# Minibinder design against a RelE/ParE family toxin

The target is a RelE/ParE family toxin from a type II toxin-antitoxin system of Bacillaceae.

Target sequence: MHYASEDHSRILLSEEFCVSPQKDKRLGRDEDLLERIASSLDSLDDFGTDKNYYPAGNLEPKGDGWWCLRIRHKNNYWRILFRKVDLKNYGIINIFLKKENKISKRDWDTAKRIAKREGWL

Starting binder, 66 residues: MSEEEIEEKVEKAGEKFREMLERAEEISKKNGKDNLFSNPAVKVRIIIALLMFIRALRKILREASQ

Predicted starting complex, target first:
């Protein structure tokens, strides 16, 4: 089965991403933030990793097949880690509030564990 | 934008929405639940799918009014 990527949704959501609104009230109780997340995923679904369609800094490669979407909301930045899981799909790994510019080793270890569990490595 | 272009874009947005709902249903069946909203992971998948669909429609309407 082969469809052009524009004919089908390219977004796969991990279980950890989907349960995160229950684990983090700053995320789960903020409807405007959820809408911004959906907007970012729409852009990813439509344009992939073509940085020309994203504001500067909002889409960044992180090496080894990892990518990061940045969402500015109020005075905070949220980061969504994702990977290209095959020729036509993006696997959304998790979302977390970023307090520093560098993604911590703990956050990386968490992301890798989630990706392995989903089969997206 | 022609009416035919609008219909095609709406149909494609609907297809993406249906595919996300089908995955949510698949996950619900795997968990053996009767109520899709009783599983937090299924619930969030449905919410995100709805938001993405609504945004796609709004984008189409915005483009059609240019």
């Amino acid at each position: 089965m082969h469809y052009a990527s524009e004919d089908h949704s390219r977004i796969l959501l991990s279980e950890e991403f989907c349960v995160s609104p229950q684990k983090d009230k700053r995320l789960g109780r903020d409807e405007d933030l959820l809408e911004r997340i959906a907007s970012s995923l729409d852009s990813l679904d439509d344009f992939g990793t073509d940085k020309n369609y994203y504001p500067a800094g909002n889409l960044e490669p992180k090496g080894d097949g990892w990518w990061c979407l940045r969402i500015r909301h109020k005075n905070n930045y949220w980061r969504i880690l994702f990977r290209k899981v095959d020729l036509k799909n993006y696997g959304i790994i998790n979302i977390f509030l970023k307090k520093e510019n560098k993604i911590s080793k703990r956050d990386w270890d968490t992301a890798k564990r989630i990706a392995k569990r989903e089969g997206w490595l | 934008m022609s009416e035919e272009e609008i219909e095609e874009k709406v149909e494609k947005a609907g297809e993406k929405f249906r595919e996300m709902l089908e995955r949510a249903e698949e996950i619900s069946k795997k968990n053996g639940k009767d109520n899709l909203f009783s599983n937090p992971a299924v619930k969030v998948r449905i919410i995100i799918a709805l938001l993405m669909f609504i945004r796609a429609l709004r984008k189409i309407l915005r483009e059609a009014s240019q």

The site combines nonpolar target residues (I11, L13, C18, P21, L34, A38, L41) with acidic ones (E15, E31, E35, D42, D45, D46) and a loop bearing H8 and S9. Binder helix 1 lies by that loop, and helix 2 crosses the nonpolar surface. The structures and the binding outcomes drawn from them are all computed, not measured.

Each variant is made from the parent, the best design so far, and compared with it. Substitutions are always in the binder, and the residues they contact are the target's.

Variant 1. R23N, P40R and R45K replace an arginine grazing L12, a proline resting on Q22, and an arginine that touches C18 and hydrogen-bonds to the L13 backbone. They yield a binder predicted to grip the target far less firmly. No reliable pose emerges. Losing the backbone bond may matter, but the three effects cannot be separated.

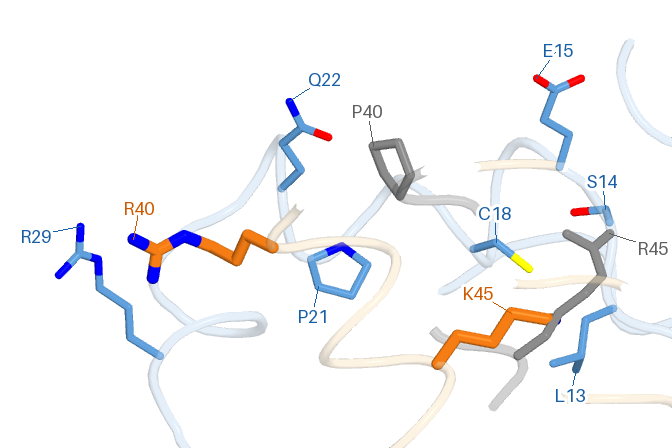
R45K and P40R near target L13, C18 and Q22, with old side chains gray, new ones orange and target residues blue. Throughout, dashed lines are the polar contacts of just the one model drawn; the text goes by what most predictions agree on, which may be fewer bonds.

Variant 2. K16N replaces a lysine that lies against H8 and S9 and forms salt bridges with D45 and D46. Modeling suggests that the binder loses affinity. Asparagine hydrogen-bonds to H8 but makes neither bridge, so positive charge probably matters here.

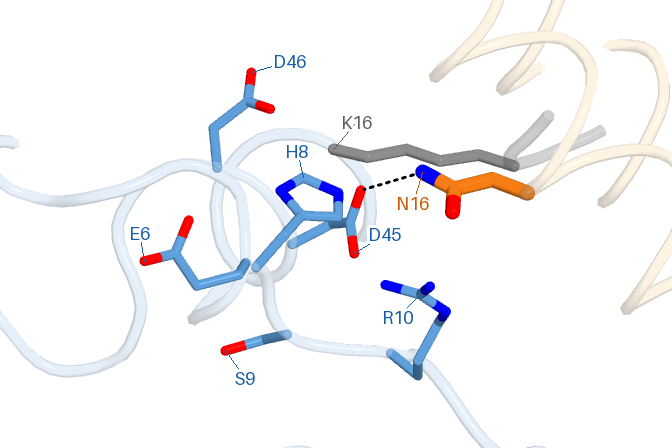
K16N beside target H8, S9, D45 and D46.

Variant 3. E19R, P40Y and R55I alter both helices. Binder E19 contacts H8 and the S9 backbone, P40 meets Q22, and R55 bonds to S39 and D42. The predicted verdict is a greatly impaired binder. It cannot be placed with confidence, perhaps partly because isoleucine cannot make the polar bonds of R55.

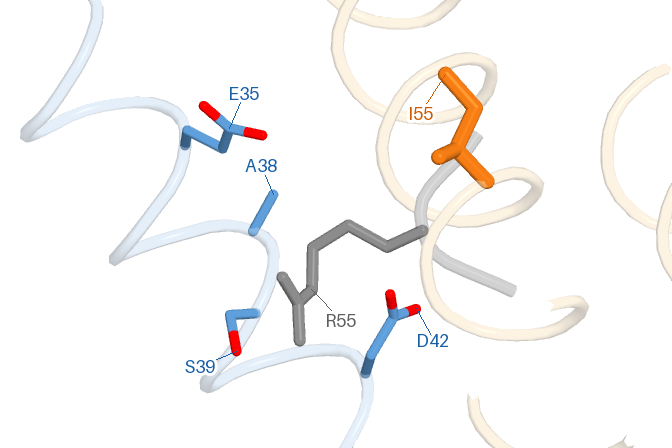
R55I laid onto the parent's pose, near target S39 and D42.

Variant 4. I48W and L51H change the middle of helix 2, where I48 sits against L13 and L51 against L34 and A38. The expected grip is far weaker, and no dependable pose is found. A bulky indole, a polar imidazole or both may fit this nonpolar surface poorly.

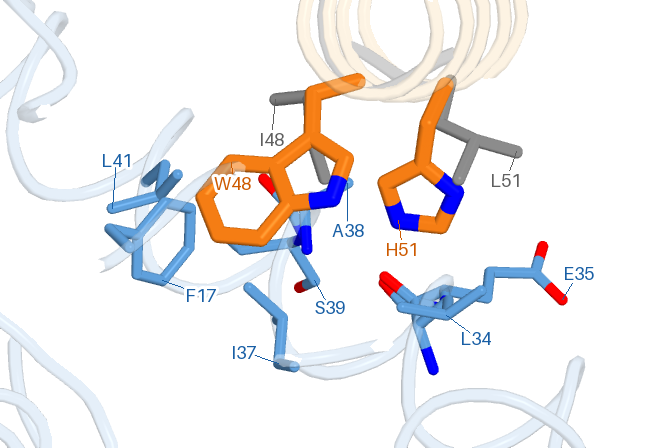
I48W and L51H overlaid on the parent's pose, with target L34, A38 and L41.

Variant 5. M20F and R45K replace a methionine brushing S9 and L13 and the arginine bonded to the L13 backbone. Modeling suggests a large loss of affinity, with the binding geometry unresolved. R45K is shared with variant 1, which casts suspicion on it without isolating it.

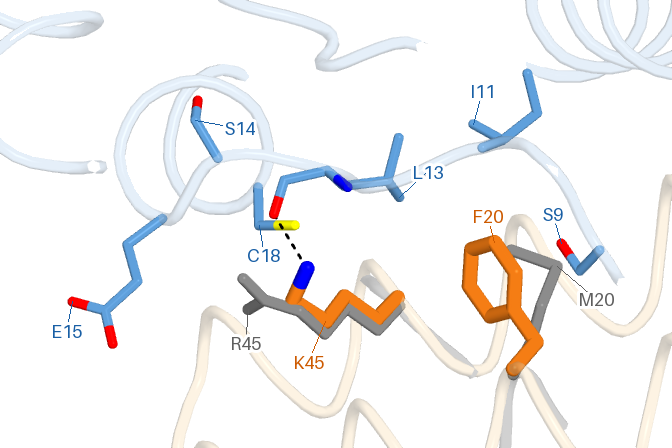
R45K and M20F near target S9, L13 and C18.

Variant 6. E19T, M20D and L51Y change two residues by the target's H8–S9 loop and the leucine against L34 and A38. The computed verdict is a severely impaired binder, without a settled pose. Tyrosine may crowd the leucine's space, or aspartate may be unwelcome near nonpolar L13.

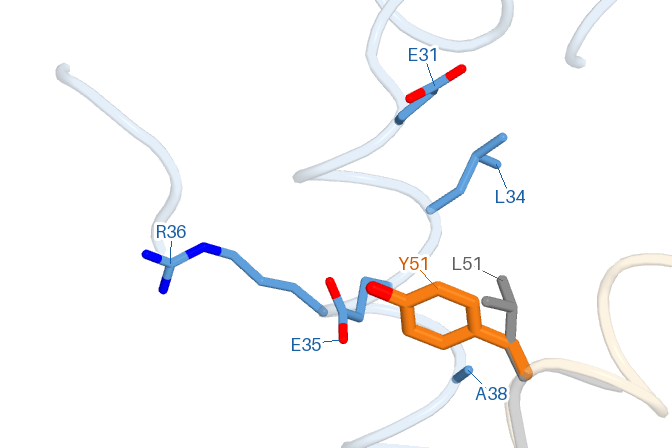
L51Y laid onto the parent's pose, beside target L34, E35 and A38.

Variant 7. K12E and I48S replace a lysine just reaching D7 and the isoleucine on L13. The resulting binder is predicted to hold far less firmly and has no convincing pose. Serine offers little nonpolar surface and glutamate brings negative charge toward an acid, so either could contribute.

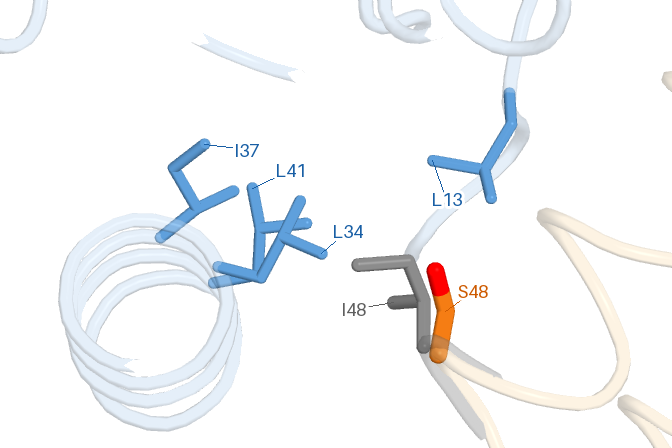
I48S overlaid on the parent's pose, facing target L13, L34, I37 and L41.

Variant 8. R55K alone replaces the arginine that hydrogen-bonds to S39 and pairs with D42. Modeled affinity falls sharply. Lysine gives up both partners and pairs with E35. Charge alone thus seems insufficient: arginine's broad guanidinium group is probably what engages S39 and D42 together.

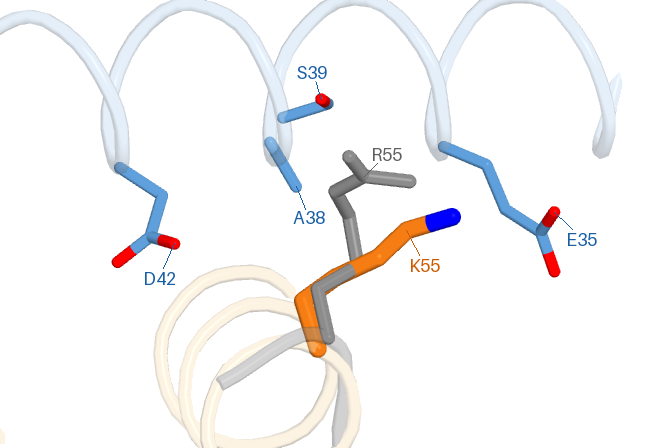
R55K among target E35, A38, S39 and D42.

Variant 9. R23I and R45V remove the arginine grazing L12 and the one contacting L13 and C18. The predicted verdict is a much poorer binder, whose placement is uncertain. A valine side chain cannot bond to the L13 backbone, a plausible cause, though R23I may share the blame.

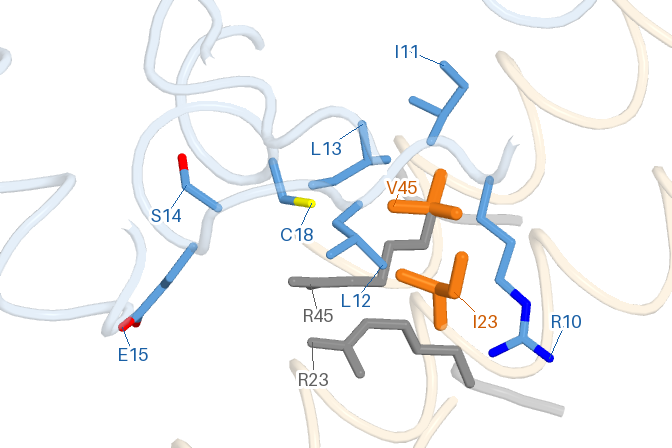
R45V and R23I near target L12, L13 and C18.

Variant 10. K16F, P40D and A56S replace the lysine paired with D45 and D46, the proline on Q22, and an alanine with no lasting contact. They yield a far looser predicted grip and no trustworthy pose. Losing the charge at position 16 may contribute, as variant 2 suggests.

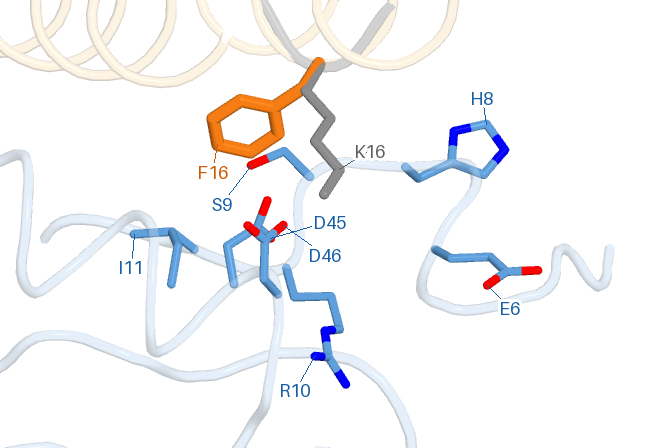
K16F laid onto the parent's pose, near target H8, D45 and D46.

Variant 11. K16F and R45E replace that same lysine and the arginine bonded to the L13 backbone. Modeling suggests that the binder loses much of its affinity, and it gives no clear pose. Removing two positive charges and adding a negative one probably suits this acidic site badly.

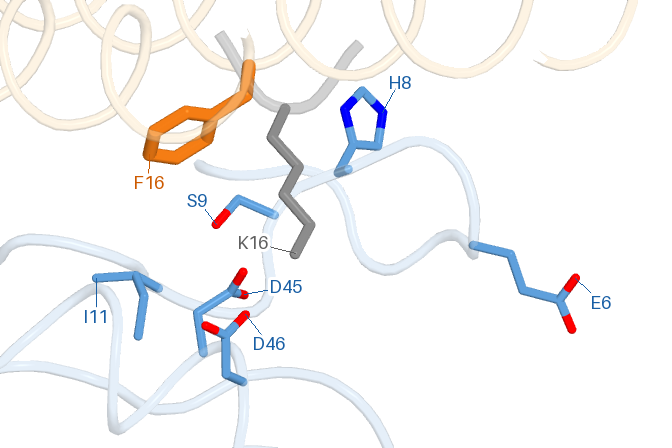
K16F beside target H8, S9, D45 and D46.

Variant 12. K12R replaces the helix 1 lysine that just reaches D7. The computed verdict is an improved binder, which becomes the parent. Arginine only brushes S5 and H8, so the contacts do not explain the gain.

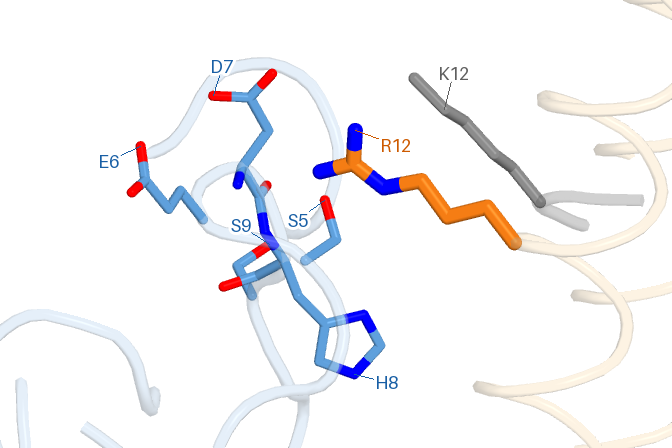
K12R near target S5, D7 and H8.

Variant 13. V44T and I47K replace a valine against C18 and P21 and an isoleucine without a steady partner. They yield a binder predicted to grip more firmly, and both are carried forward. Threonine, similar in shape to valine, keeps the packing and adds a hydrogen bond to the C18 backbone, while K47 forms a salt bridge with E31. Either could account for the gain, and some helix 1 contacts also rearrange.

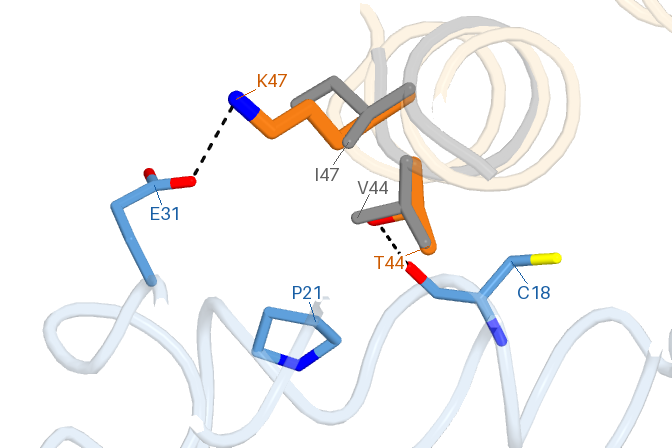
V44T and I47K with target C18, P21 and E31.

Variant 14. R23F, A41G and R55K come together. In this parent, binder R23 touches L12 and bonds to the S9 and I11 backbones, A41 rests on C18, and R55 holds S39 and D42. Modeling suggests a loss of affinity. F23 has no stable contact, G41 only skims the target, and K55 touches S39 without bonding to it or D42. The drop is milder than for R55K alone in an earlier parent, possibly cushioned by new packing of binder K47 and I48 against L34.

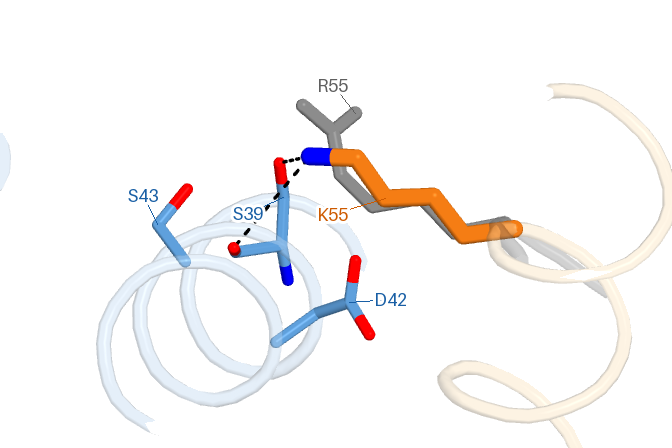
R55K beside target S39, D42 and S43.

Variant 15. K16Y replaces a lysine that now lies along D7, H8 and S9 and pairs with D45. The predicted verdict is a greatly impaired binder. Tyrosine touches R10 and D45 and bonds to the I11 backbone, while binder E19 trades its loop contacts for a salt bridge with R10. These additions apparently cannot make up for the lost charge and loop contacts.

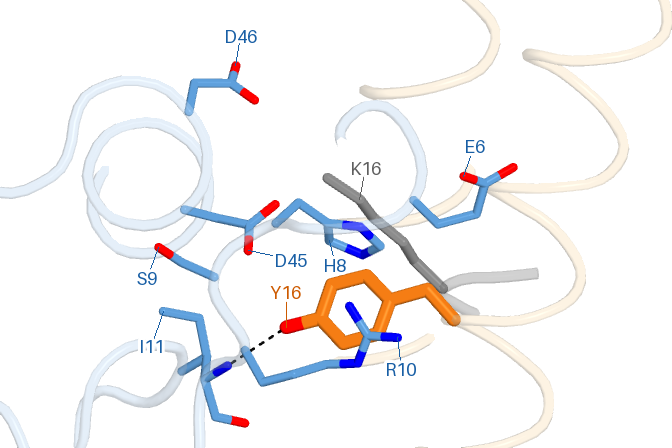
K16Y near target R10, I11 and D45.

Variant 16. A41V, K47L and L51Q change the alanine on C18, the lysine paired with E31, and the leucine against L34, E35 and A38. The expected grip is much weaker. V41 still meets C18, but L47 has no steady partner and Q51 no longer touches L34. The lost salt bridge and reduced nonpolar packing are both likely costs.

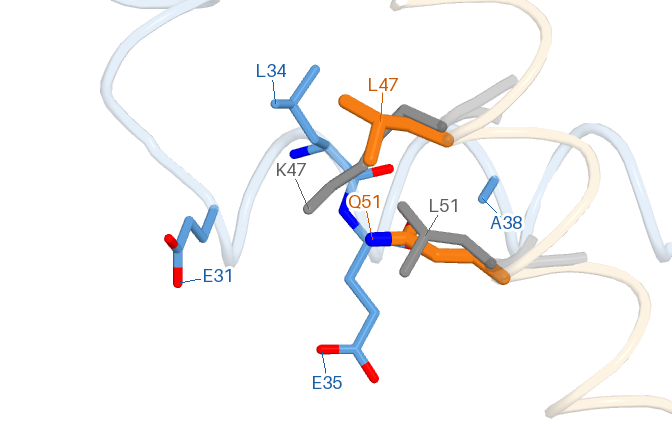
L51Q and K47L with target E31, L34, E35 and A38.

Variant 17. R12D, A41G and I48K replace an arginine grazing E6 and D7, the alanine on C18 and the isoleucine on L13. Modeled affinity drops steeply, leaving no reliable pose. Possible causes include an acid placed near acids, a helix loosened by glycine, and a charge on nonpolar surface.

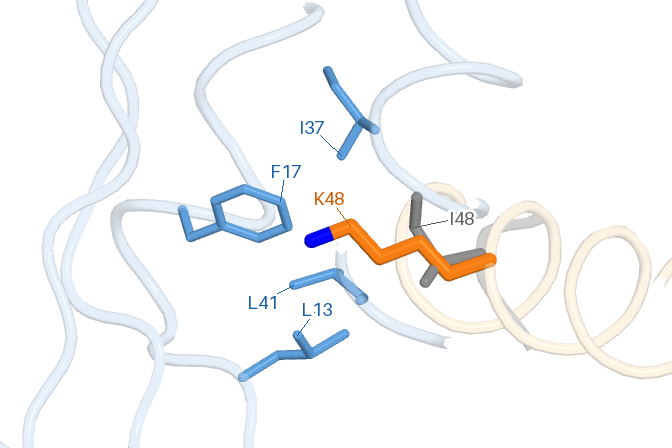
I48K overlaid on the parent's pose, facing target L13, F17, I37 and L41.

Variant 18. E8R, K16R and E19R all lie in helix 1. Binder E8 has no steady contact, K16 pairs with D45, and E19 bonds to H8 and the S9 backbone. The computed verdict is an improved binder, and all three are kept. The pose shifts: binder R16 bridges D42 and D45, R12 bonds to H8 and M52 reaches I11, while R23 loses its backbone bonds. R8 remains without a partner, and R19 lies against target R10 despite their like charges. A better charge match with the acidic site is a plausible reason, but no single substitution can be credited.

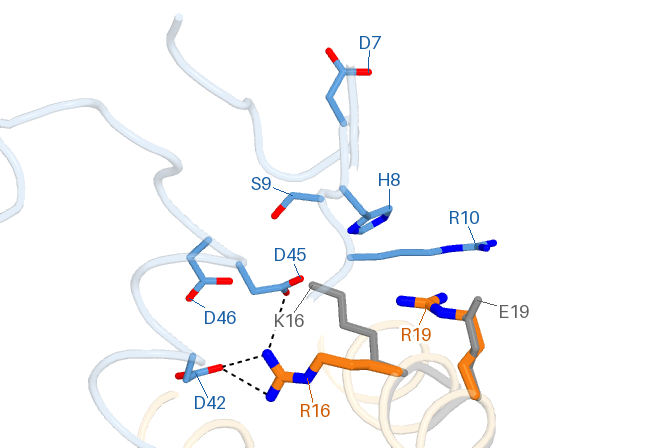
K16R and E19R near target H8, R10, D42 and D45.

Variant 18 is the best design overall and is predicted to bind far better than the start. It carries E8R, K12R, K16R, E19R, V44T and I47K.

Final sequence: MSEEEIERKVERAGERFRRMLERAEEISKKNGKDNLFSNPAVKTRIKIALLMFIRALRKILREASQ

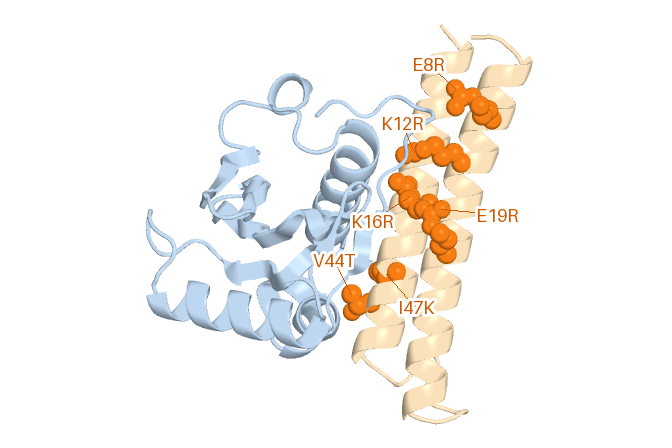
The final complex, with the target pale blue, the binder pale orange and side chains that differ from the start as orange spheres.

For this target, the predictions favor an aliphatic center on helix 2: binder I48 against L13, L51 against L34 and A38, and M52 against I11, A38 and L41. Nearby, the compact P40, A41 and T44 cover target Q22, C18 and P21, with the threonine hydroxyl bonding to the backbone.

Around that center they favor long, positive side chains. Binder R12, R16 and K59 meet the D42, D45 and D46 cluster, and K47 meets E31. R45 engages E15 and the L13 backbone, and R55 engages S39 and D42. Single substitutions support arginine over lysine at positions 12 and 55.

The clearest things to avoid are a neutral residue at 16 and lysine at 55. Replacing R45, or putting polar, charged or aromatic residues at 48 or 51, also accompanies large predicted losses, although these changes are seen only in combination with others.